The starting design is a nanobody that sits against a largely helical face of the twitching motility protein PilT, touching it with all three CDR loops and part of its framework.

PilT sequence: MSSNNKFVLDANVFIEAYNRYYSFDIAPSFWNALFEHAKSGNIISIDRVKQEINNFHKDDELSKWINNNFAQWFEPTDKEEVIDTYRKIITWAVNQNQYLDIAKNDFASVADSWLVAFAKTYNFIVVTHEQFNADIKKRIPIPNVCRAFNVQYVNTFEMLRRLNIKLG

Starting nanobody: QVQLVESGGGLVQAGGSLRLSCAASGFTDGTLLMNWFRRAPGKEREFVAAIIAFVDKSFYTDSVQGRFTISRDHAKNTVSLQMNSLRPEDTAVYYCAAGVIRPDANRYYWGQGTRVTVSA

Folding the sequences together gives this model.
Amino acid sequence: MSSNNKFVLDANVFIEAYNRYYSFDIAPSFWNALFEHAKSGNIISIDRVKQEINNFHKDDELSKWINNNFAQWFEPTDKEEVIDTYRKIITWAVNQNQYLDIAKNDFASVADSWLVAFAKTYNFIVVTHEQFNADIKKRIPIPNVCRAFNVQYVNTFEMLRRLNIKLG
Amino acid sequence: QVQLVESGGGLVQAGGSLRLSCAASGFTDGTLLMNWFRRAPGKEREFVAAIIAFVDKSFYTDSVQGRFTISRDHAKNTVSLQMNSLRPEDTAVYYCAAGVIRPDANRYYWGQGTRVTVSA
Repeated sequence: MSSNNKFVLDANVFIEAYNRYYSFDIAPSFWNALFEHAKSGNIISIDRVKQEINNFHKDDELSKWINNNFAQWFEPTDKEEVIDTYRKIITWAVNQNQYLDIAKNDFASVADSWLVAFAKTYNFIVVTHEQFNADIKKRIPIPNVCRAFNVQYVNTFEMLRRLNIKLG
Repeated sequence: QVQLVESGGGLVQAGGSLRLSCAASGFTDGTLLMNWFRRAPGKEREFVAAIIAFVDKSFYTDSVQGRFTISRDHAKNTVSLQMNSLRPEDTAVYYCAAGVIRPDANRYYWGQGTRVTVSA
């Protein structure tokens, strides 16, 4: 087992698992695997992702699991090292000709920018279902930022394979 | 304890100018983003302009680009919105909003708003 497989999850990893792929009643093993690998130090998320999930999901099964079962593995992003990296990422973003100004402003205010900052600072692999897009203007995708900052990214299925997680 | 106070709103004829101001206080960790949003009658609150504390660039929604200028006075901890070539469509309540470095339940802290009315 590789000791360098450390994954930080964006909000959509939890949300799409809940809504589409691994509902708690059909695939409880997915959620158990997230819990066990968080205990082992392989899987983590950040405080701003928790905040976004809670704003979008109120009193449903996902919100309860996030706040009751996974709460301790949403790491703080208000550390000096993370903030310094965040500033570099935002400085890069505002200087890109590709993106509209509203996309730059949104990116500065959402969890995505902090997720990549955290991953760069602590050498984590970002887990996201977003795709690299060289032509998009209206938003700044996580993979576009990851490539600019030499941060690895995978989707949920690639993460499961790297951690040798078998469901079912 | 955290407070944002807007001023400078009023009634102005189309083609005229106004300068809005927002004074920020009680932010112990400072602010990351200073924004102006507006809410026109019968519409949702929309983004107008922003300035980020550590960059020298400002951001604007398309409909105000070239007419509005956001600026920050670090000494007074204020942000301003210079609004030129005003149109009746700019009629709205204008809100100052602050994003902070430390995450909490609120993504933004909001002022009470200042009313801008642009007459034909």

Residues are numbered sequentially along each chain, not by an antibody scheme. In the binder's CDR2, Phe54, Val55, Lys57 and Phe59 follow the target from Tyr86 to Lys104, and framework Phe47 meets target Ile102 and Asn105. CDR1 rests against target Tyr86, Ala108 and Ser109, while CDR3 reaches the polar patch of target Asp47, Arg48 and Gln51. All structures here are computed, and every verdict on binding is a prediction from a modeled interface score, not a measurement. Each step edits the running best, initially this starting design.

What happens when the binder takes the edits phenylalanine 59 to lysine and arginine 107 to asparagine? Predicted binding is greatly reduced. Phe59 lies against target Val94, Asp101 and Lys104, and Arg107 hydrogen-bonds to target Ser109. The variant cannot be placed reliably, so its contacts are unknown. Trading a ring for a positive charge near target Lys104 may be costly, but either edit could contribute.

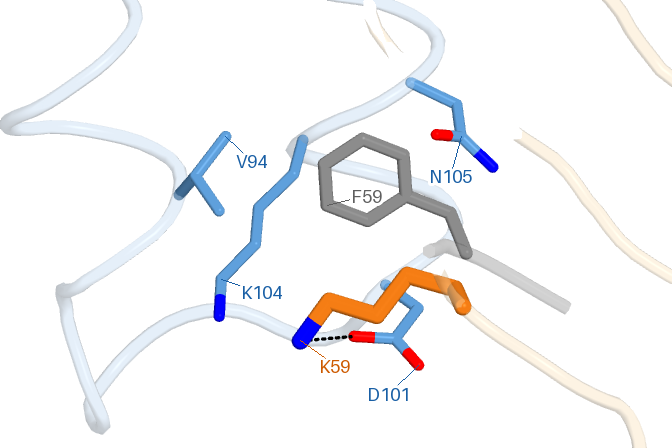
Phenylalanine 59 to lysine, with the old side chain in gray, the new one in orange, and target Val94, Asp101, Lys104 and Asn105 in blue. Each close-up shows one of several predicted models, with close polar atoms joined by dashes; the text counts only contacts that most of the models share.

How do serine 58 to aspartate and phenylalanine 59 to glycine fare? The pair is far inferior by the score, and again the model finds no dependable pose. Glycine removes the ring that covers target Val94, while aspartate may bring like charges together, since Ser58 grazes target Asp101.

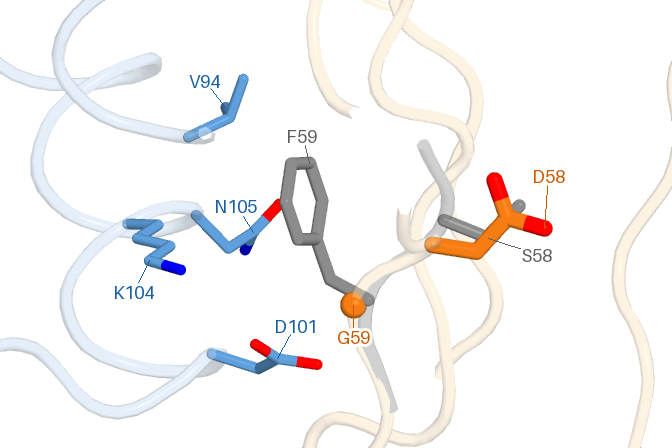
Serine 58 to aspartate and phenylalanine 59 to glycine, overlaid on the earlier pose with target Val94, Asp101, Lys104 and Asn105.

What does glycine 99 to leucine do in CDR3? Predicted binding is improved, and this variant becomes the running best. Gly99 has no lasting contact, whereas Leu99 reaches target Ala108, plausibly filling space beside that small nonpolar side chain. Elsewhere, binder Phe47, Ile52 and Phe59 gain contacts with target Asp101, Val94 and Asn105, respectively. The improvement comes even though binder Phe54 leaves target Tyr86 and Ile90, and binder Ile101 loses a backbone hydrogen bond to target Arg48.

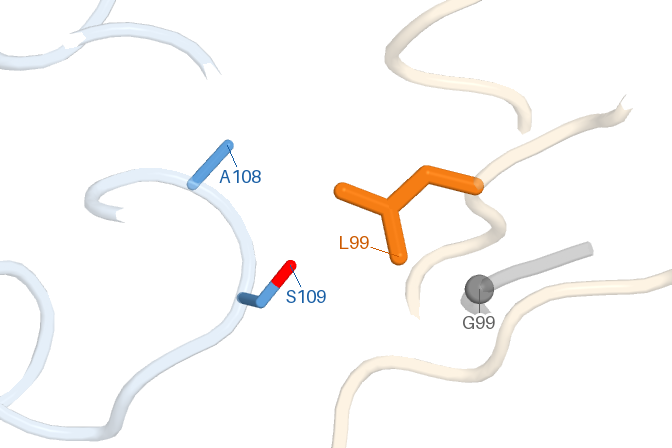
Glycine 99 to leucine, with target Ala108 and Ser109.

What follows from aspartate 29 to glutamate and leucine 32 to arginine, both in CDR1? Predicted binding falls sharply. Asp29 makes a backbone hydrogen bond to target Arg87 and Leu32 leans on target Tyr86, but neither replacement holds a contact. A charged arginine probably suits this nonpolar spot poorly, although the step does not separate the edits.

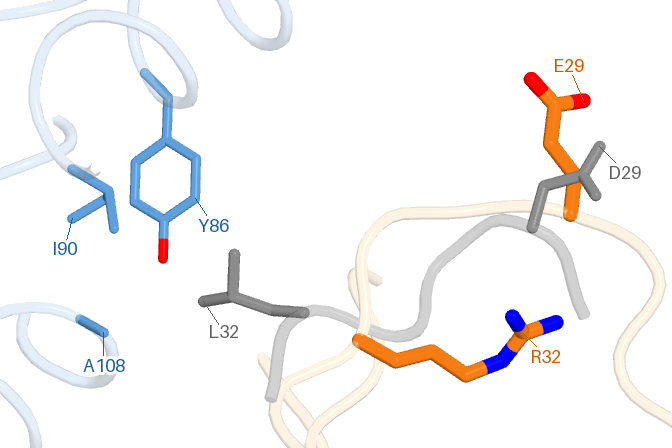
Aspartate 29 to glutamate and leucine 32 to arginine, with target Tyr86, Ile90 and Ala108.

Where do phenylalanine 54 to glutamine and arginine 102 to tryptophan leave the design? Far below the running best by the score. Gln54 still touches target Arg87, and Trp102 keeps the backbone hydrogen bond to target Arg48, so the contacts do not explain the drop. One possibility is that an aromatic face pairs better with arginine than an amide does.

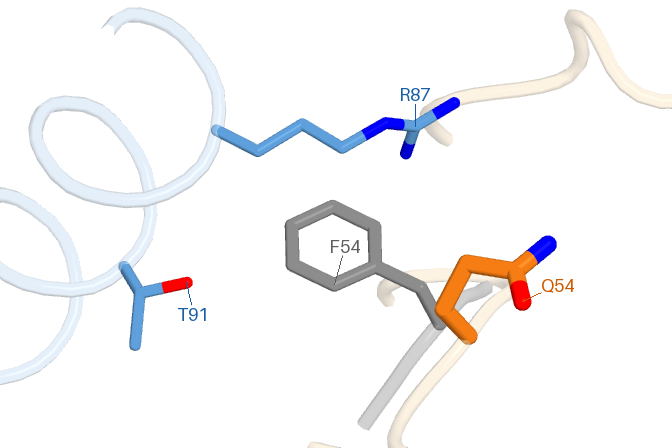
Phenylalanine 54 to glutamine, with target Arg87 and Thr91.

What about phenylalanine 54 to glutamate with lysine 57 to phenylalanine? Predicted binding is much reduced, and no trustworthy pose emerges. In the running best, Lys57 lies along target Val94 and hydrogen-bonds to target Asn95, a bond that a phenylalanine side chain cannot make. Glu54 could in principle attract target Arg87, but any such attraction does not rescue the pair.

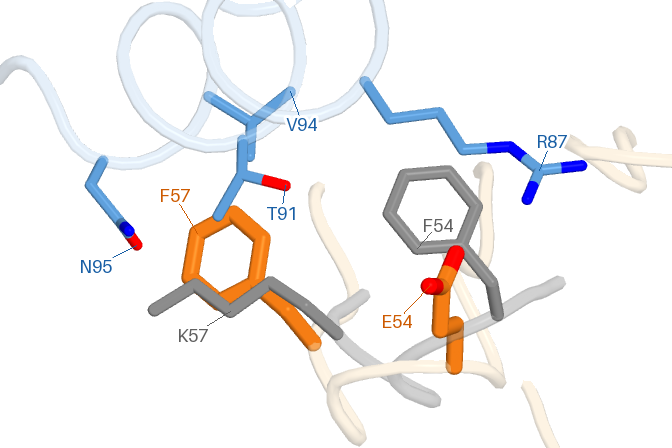
Phenylalanine 54 to glutamate and lysine 57 to phenylalanine, overlaid on the earlier pose with target Arg87, Thr91, Val94 and Asn95.

How does the design respond to aspartate 29 to tryptophan and aspartate 104 to arginine? It is inferior by the score. Trp29 keeps the backbone bond to target Arg87 and adds contact with target Ile83. Binder position 104 moves from target Asp47 to Gln51, and binder Phe47 loses target Asp101. These shifts may outweigh whatever the added ring offers.

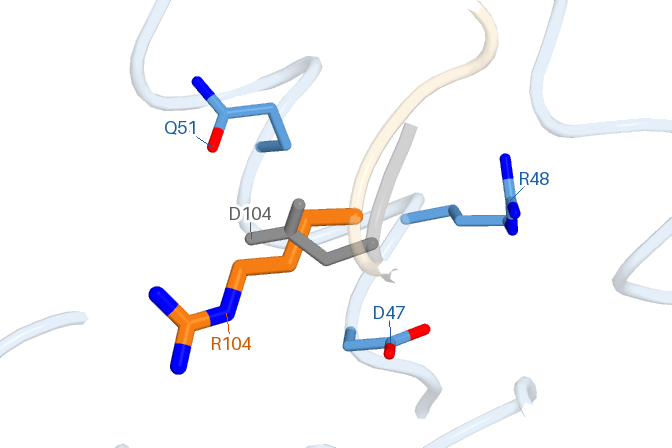
Aspartate 104 to arginine, with target Asp47, Arg48 and Gln51.

What is the effect of phenylalanine 59 to tyrosine and arginine 102 to tyrosine? Predicted binding is reduced. Tyr59 retains target Val94 and Asp101 but gives up Asn105. Tyr102 preserves the backbone bond to target Arg48, and binder Leu99 gains target Ser109. The extra hydroxyl at 59 may fit awkwardly, though the other edit could share the cost.

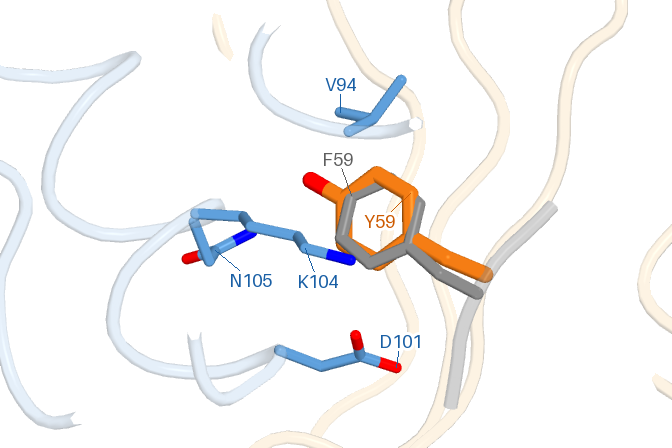
Phenylalanine 59 to tyrosine, with target Val94, Asp101, Lys104 and Asn105.

How do isoleucine 52 to valine and arginine 102 to glycine compare with the running best? They are superior by the score, and both are carried forward with Leu99. Val52 still meets target Val94, Gly102 still bonds to target Arg48 through its backbone, and binder Phe54 regains target Ile90. Removing a positive charge near Arg48 may help, as may the trimmer side chain at 52, but neither edit can be credited alone.

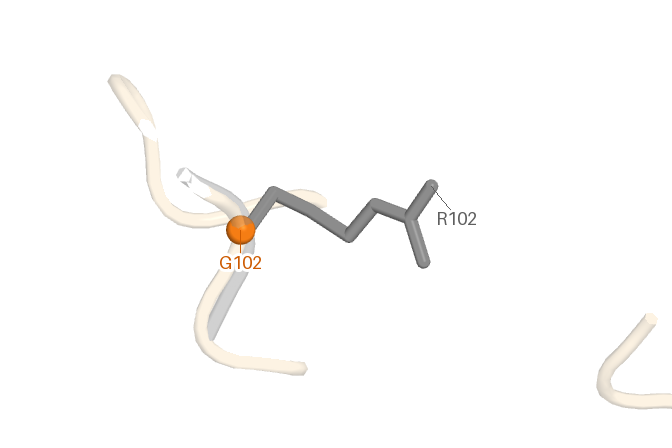
Arginine 102 to glycine, with no target residue near enough to be drawn.

Does arginine 107 to tyrosine make a difference? Predicted binding is essentially unchanged, so Arg107 stays. Although it touches target Ser109 in the starting design, it has no persistent partner in the running best, and neither does Tyr107. That probably explains the tolerance.

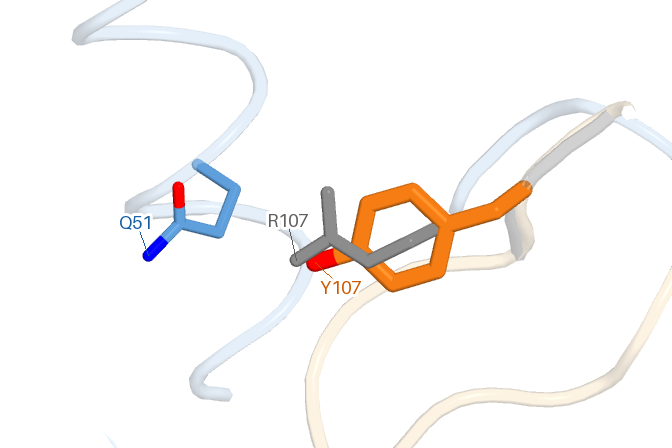
Arginine 107 to tyrosine, with target Gln51.

What comes of valine 52 to isoleucine and phenylalanine 54 to isoleucine? A large reduction in predicted binding. Ile52 keeps target Val94 and Ile54 keeps target Arg87, but binder positions 54 and 32 both lose target Ile90. Since earlier running bests carry Ile52, the missing ring is the likelier cause, which suggests that nonpolar character alone is insufficient at 54.

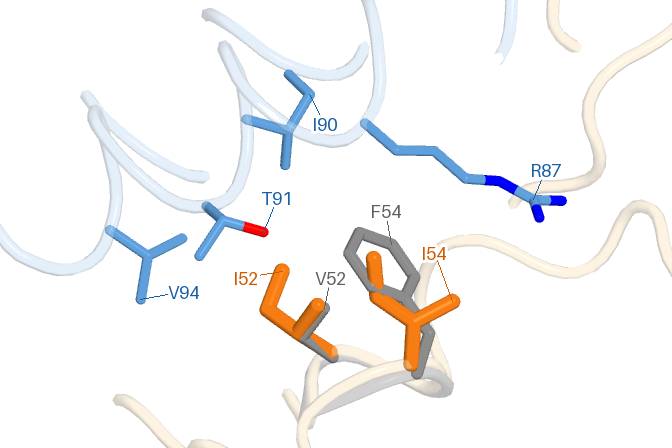
Valine 52 to isoleucine and phenylalanine 54 to isoleucine, with target Arg87, Ile90, Thr91 and Val94.

How does phenylalanine 59 to valine fare on its own? By the score, it is far inferior. Phe59 spans target Val94, Asp101, Lys104 and Asn105, whereas Val59 lands at a different site, against target Ile83 and Asp84. Binder Lys57 also loses target Val94. This step isolates position 59 and suggests that its broad ring holds CDR2 in place.

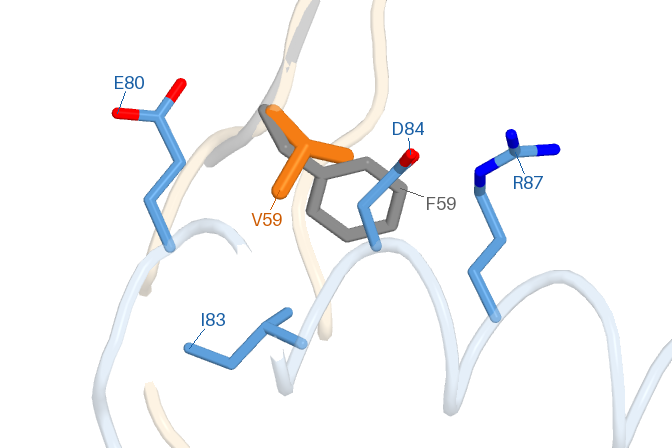
Phenylalanine 59 to valine, with the old binder overlaid on the new pose beside target Glu80, Ile83, Asp84 and Arg87.

What do leucine 33 to asparagine and tyrosine 108 to proline bring? Predicted binding is greatly reduced, and the variant's placement is uncertain. Binder Leu33 gives target Ala108 a nonpolar partner, while binder Tyr108 hydrogen-bonds to target Asn105. Asparagine is probably too polar for the first role, and proline lacks tyrosine's hydrogen-bond donors and may distort CDR3.

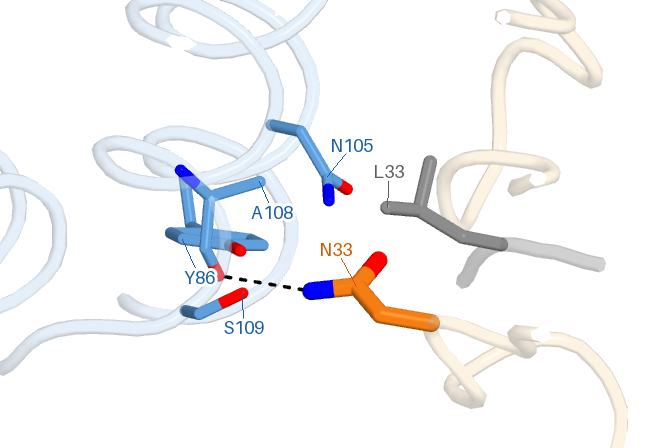
Leucine 33 to asparagine, with target Tyr86, Asn105, Ala108 and Ser109.

How does CDR3 take proline 103 to tyrosine and asparagine 106 to tyrosine? The result is far inferior by the score. Position 103 only brushes the target before and after. Asn106, however, hydrogen-bonds to target Arg48, Tyr86 and the Ala108 backbone. Tyr106 instead lies against target Arg48 and Ser109 through Ala111, bonding to the Ala111 backbone, while binder Leu99, Asp104 and Tyr108 lose contacts. The added bulk seems to disrupt a closely fitted polar network.

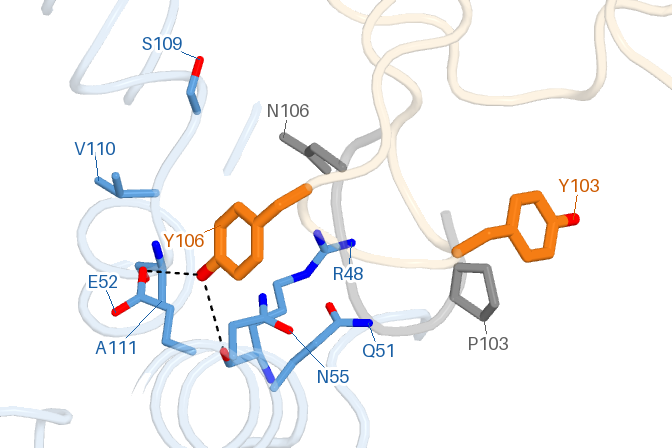
Proline 103 to tyrosine and asparagine 106 to tyrosine, with target residues including Arg48, Gln51, Ser109 and Ala111.

What results from isoleucine 101 to threonine and aspartate 104 to tryptophan? Predicted binding drops steeply. Binder Ile101 touches target Tyr86 and Trp114, but the smaller, more polar Thr101 reaches only Trp114. Binder Trp104 stays against target Asp47 and Gln51 without aspartate's hydrogen bond to Gln51. Both losses may matter, as may those farther off, where binder Asp29 and Lys57 release target Arg87 and Val94.

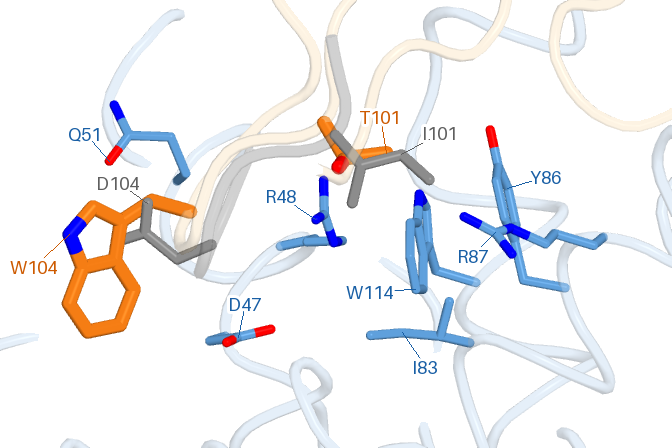
Isoleucine 101 to threonine and aspartate 104 to tryptophan, with target residues including Asp47, Gln51, Tyr86 and Trp114.

What happens with valine 55 to isoleucine and serine 58 to alanine? Predicted binding is improved, and both edits join the running best. Val55 only skims target Thr91, whereas the longer Ile55 settles against it. Position 58 has no lasting contact either way, and binder Asp29 loses its backbone bond to target Arg87. Closer packing at 55 is a plausible explanation, though the pair leaves it unproven.

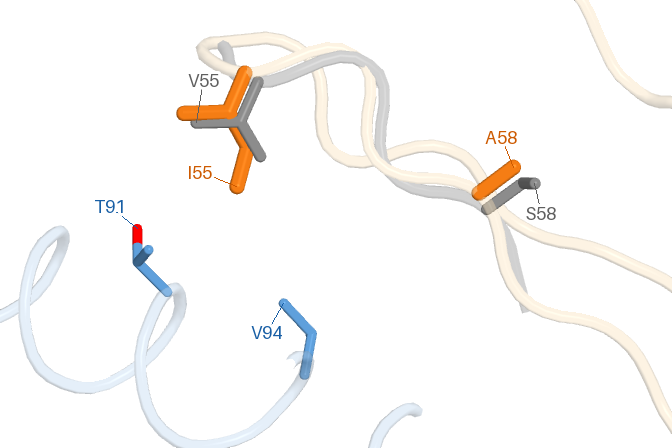
Valine 55 to isoleucine and serine 58 to alanine, with target Thr91 and Val94.

How do valine 52 to tyrosine and alanine 105 to tyrosine rank? Far below the running best by the score, with no reliable pose. Val52 sits against target Val94, and binder Ala105 lightly touches target Arg48 and Gln51. Large rings may crowd either site.

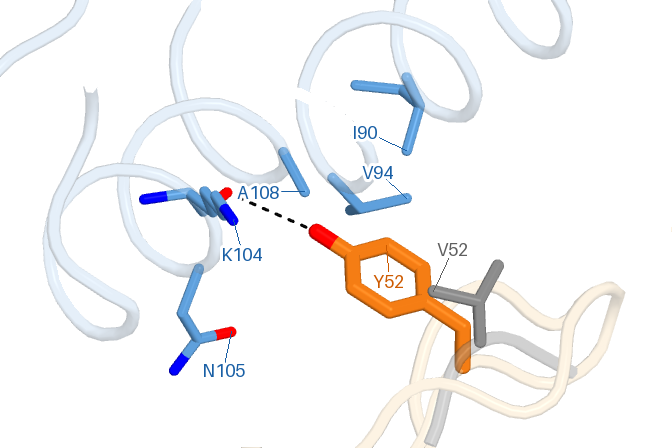
Valine 52 to tyrosine, with target Ile90, Val94, Lys104, Asn105 and Ala108.

What does asparagine 106 to isoleucine do by itself? Predicted binding is greatly reduced. Ile106 makes a backbone bond to target Arg48 and touches target Asp78, Ile83 and Trp114, but the bonds to target Tyr86 and Ala108 disappear. The pose shifts, separating binder Leu32, Leu33 and Val52 from target Ile90, Ala108 and Val94, respectively. New nonpolar contacts apparently cannot replace the amide's directional bonds.

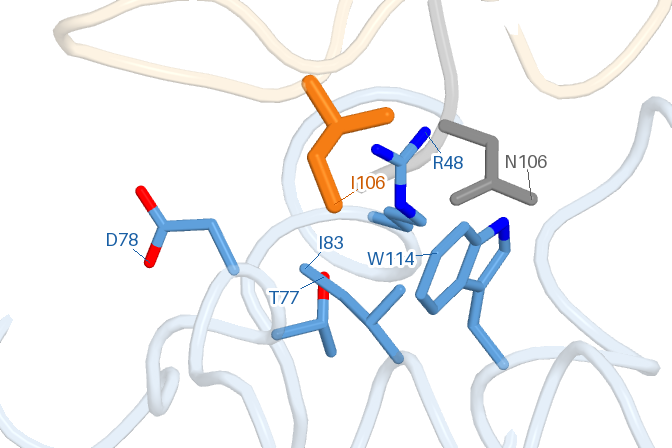
Asparagine 106 to isoleucine, with the old binder overlaid on the new pose beside target Arg48, Thr77, Asp78, Ile83 and Trp114.

The best design overall combines isoleucine 52 to valine, valine 55 to isoleucine, serine 58 to alanine, glycine 99 to leucine and arginine 102 to glycine. It is far superior to the start by the score, and its interface is modeled with confidence.

Final nanobody: QVQLVESGGGLVQAGGSLRLSCAASGFTDGTLLMNWFRRAPGKEREFVAAIVAFIDKAFYTDSVQGRFTISRDHAKNTVSLQMNSLRPEDTAVYYCAALVIGPDANRYYWGQGTRVTVSA

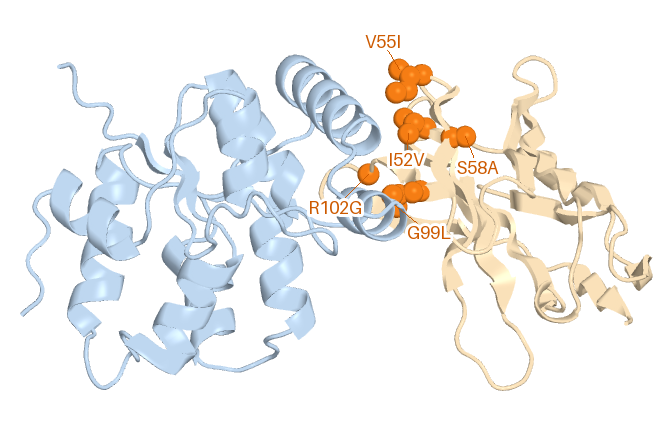
The whole final complex, with the target in pale blue, the binder in pale orange, and side chains that differ from the start as orange spheres.

Against PilT, the predictions favor a CDR2 that lays nonpolar side chains along the target's helices. Phenylalanine at 59 has the clearest support, covering target Val94, Asp101, Lys104 and Asn105 alongside binder Phe47. Paired edits also point to phenylalanine at 54 against target Arg87 and Ile90, compact valine at 52 against target Val94, isoleucine at 55 against target Thr91, and lysine at 57 bonding to target Asn95.

In the other loops, the predictions favor leucine at 99 beside target Ala108, and asparagine at 106 bonding to target Arg48, Tyr86 and the Ala108 backbone. With less certainty, they favor keeping binder Leu32, Leu33 and Ile101 nonpolar and retaining binder Asp104 and Tyr108. Glycine suffices at binder position 102, whose hydrogen bond uses the backbone. The edits to avoid are those that remove the CDR2 rings, put polar or charged groups at nonpolar contacts, crowd small positions with aromatics, or trade the hydrogen bonds of Asn106 for bulk.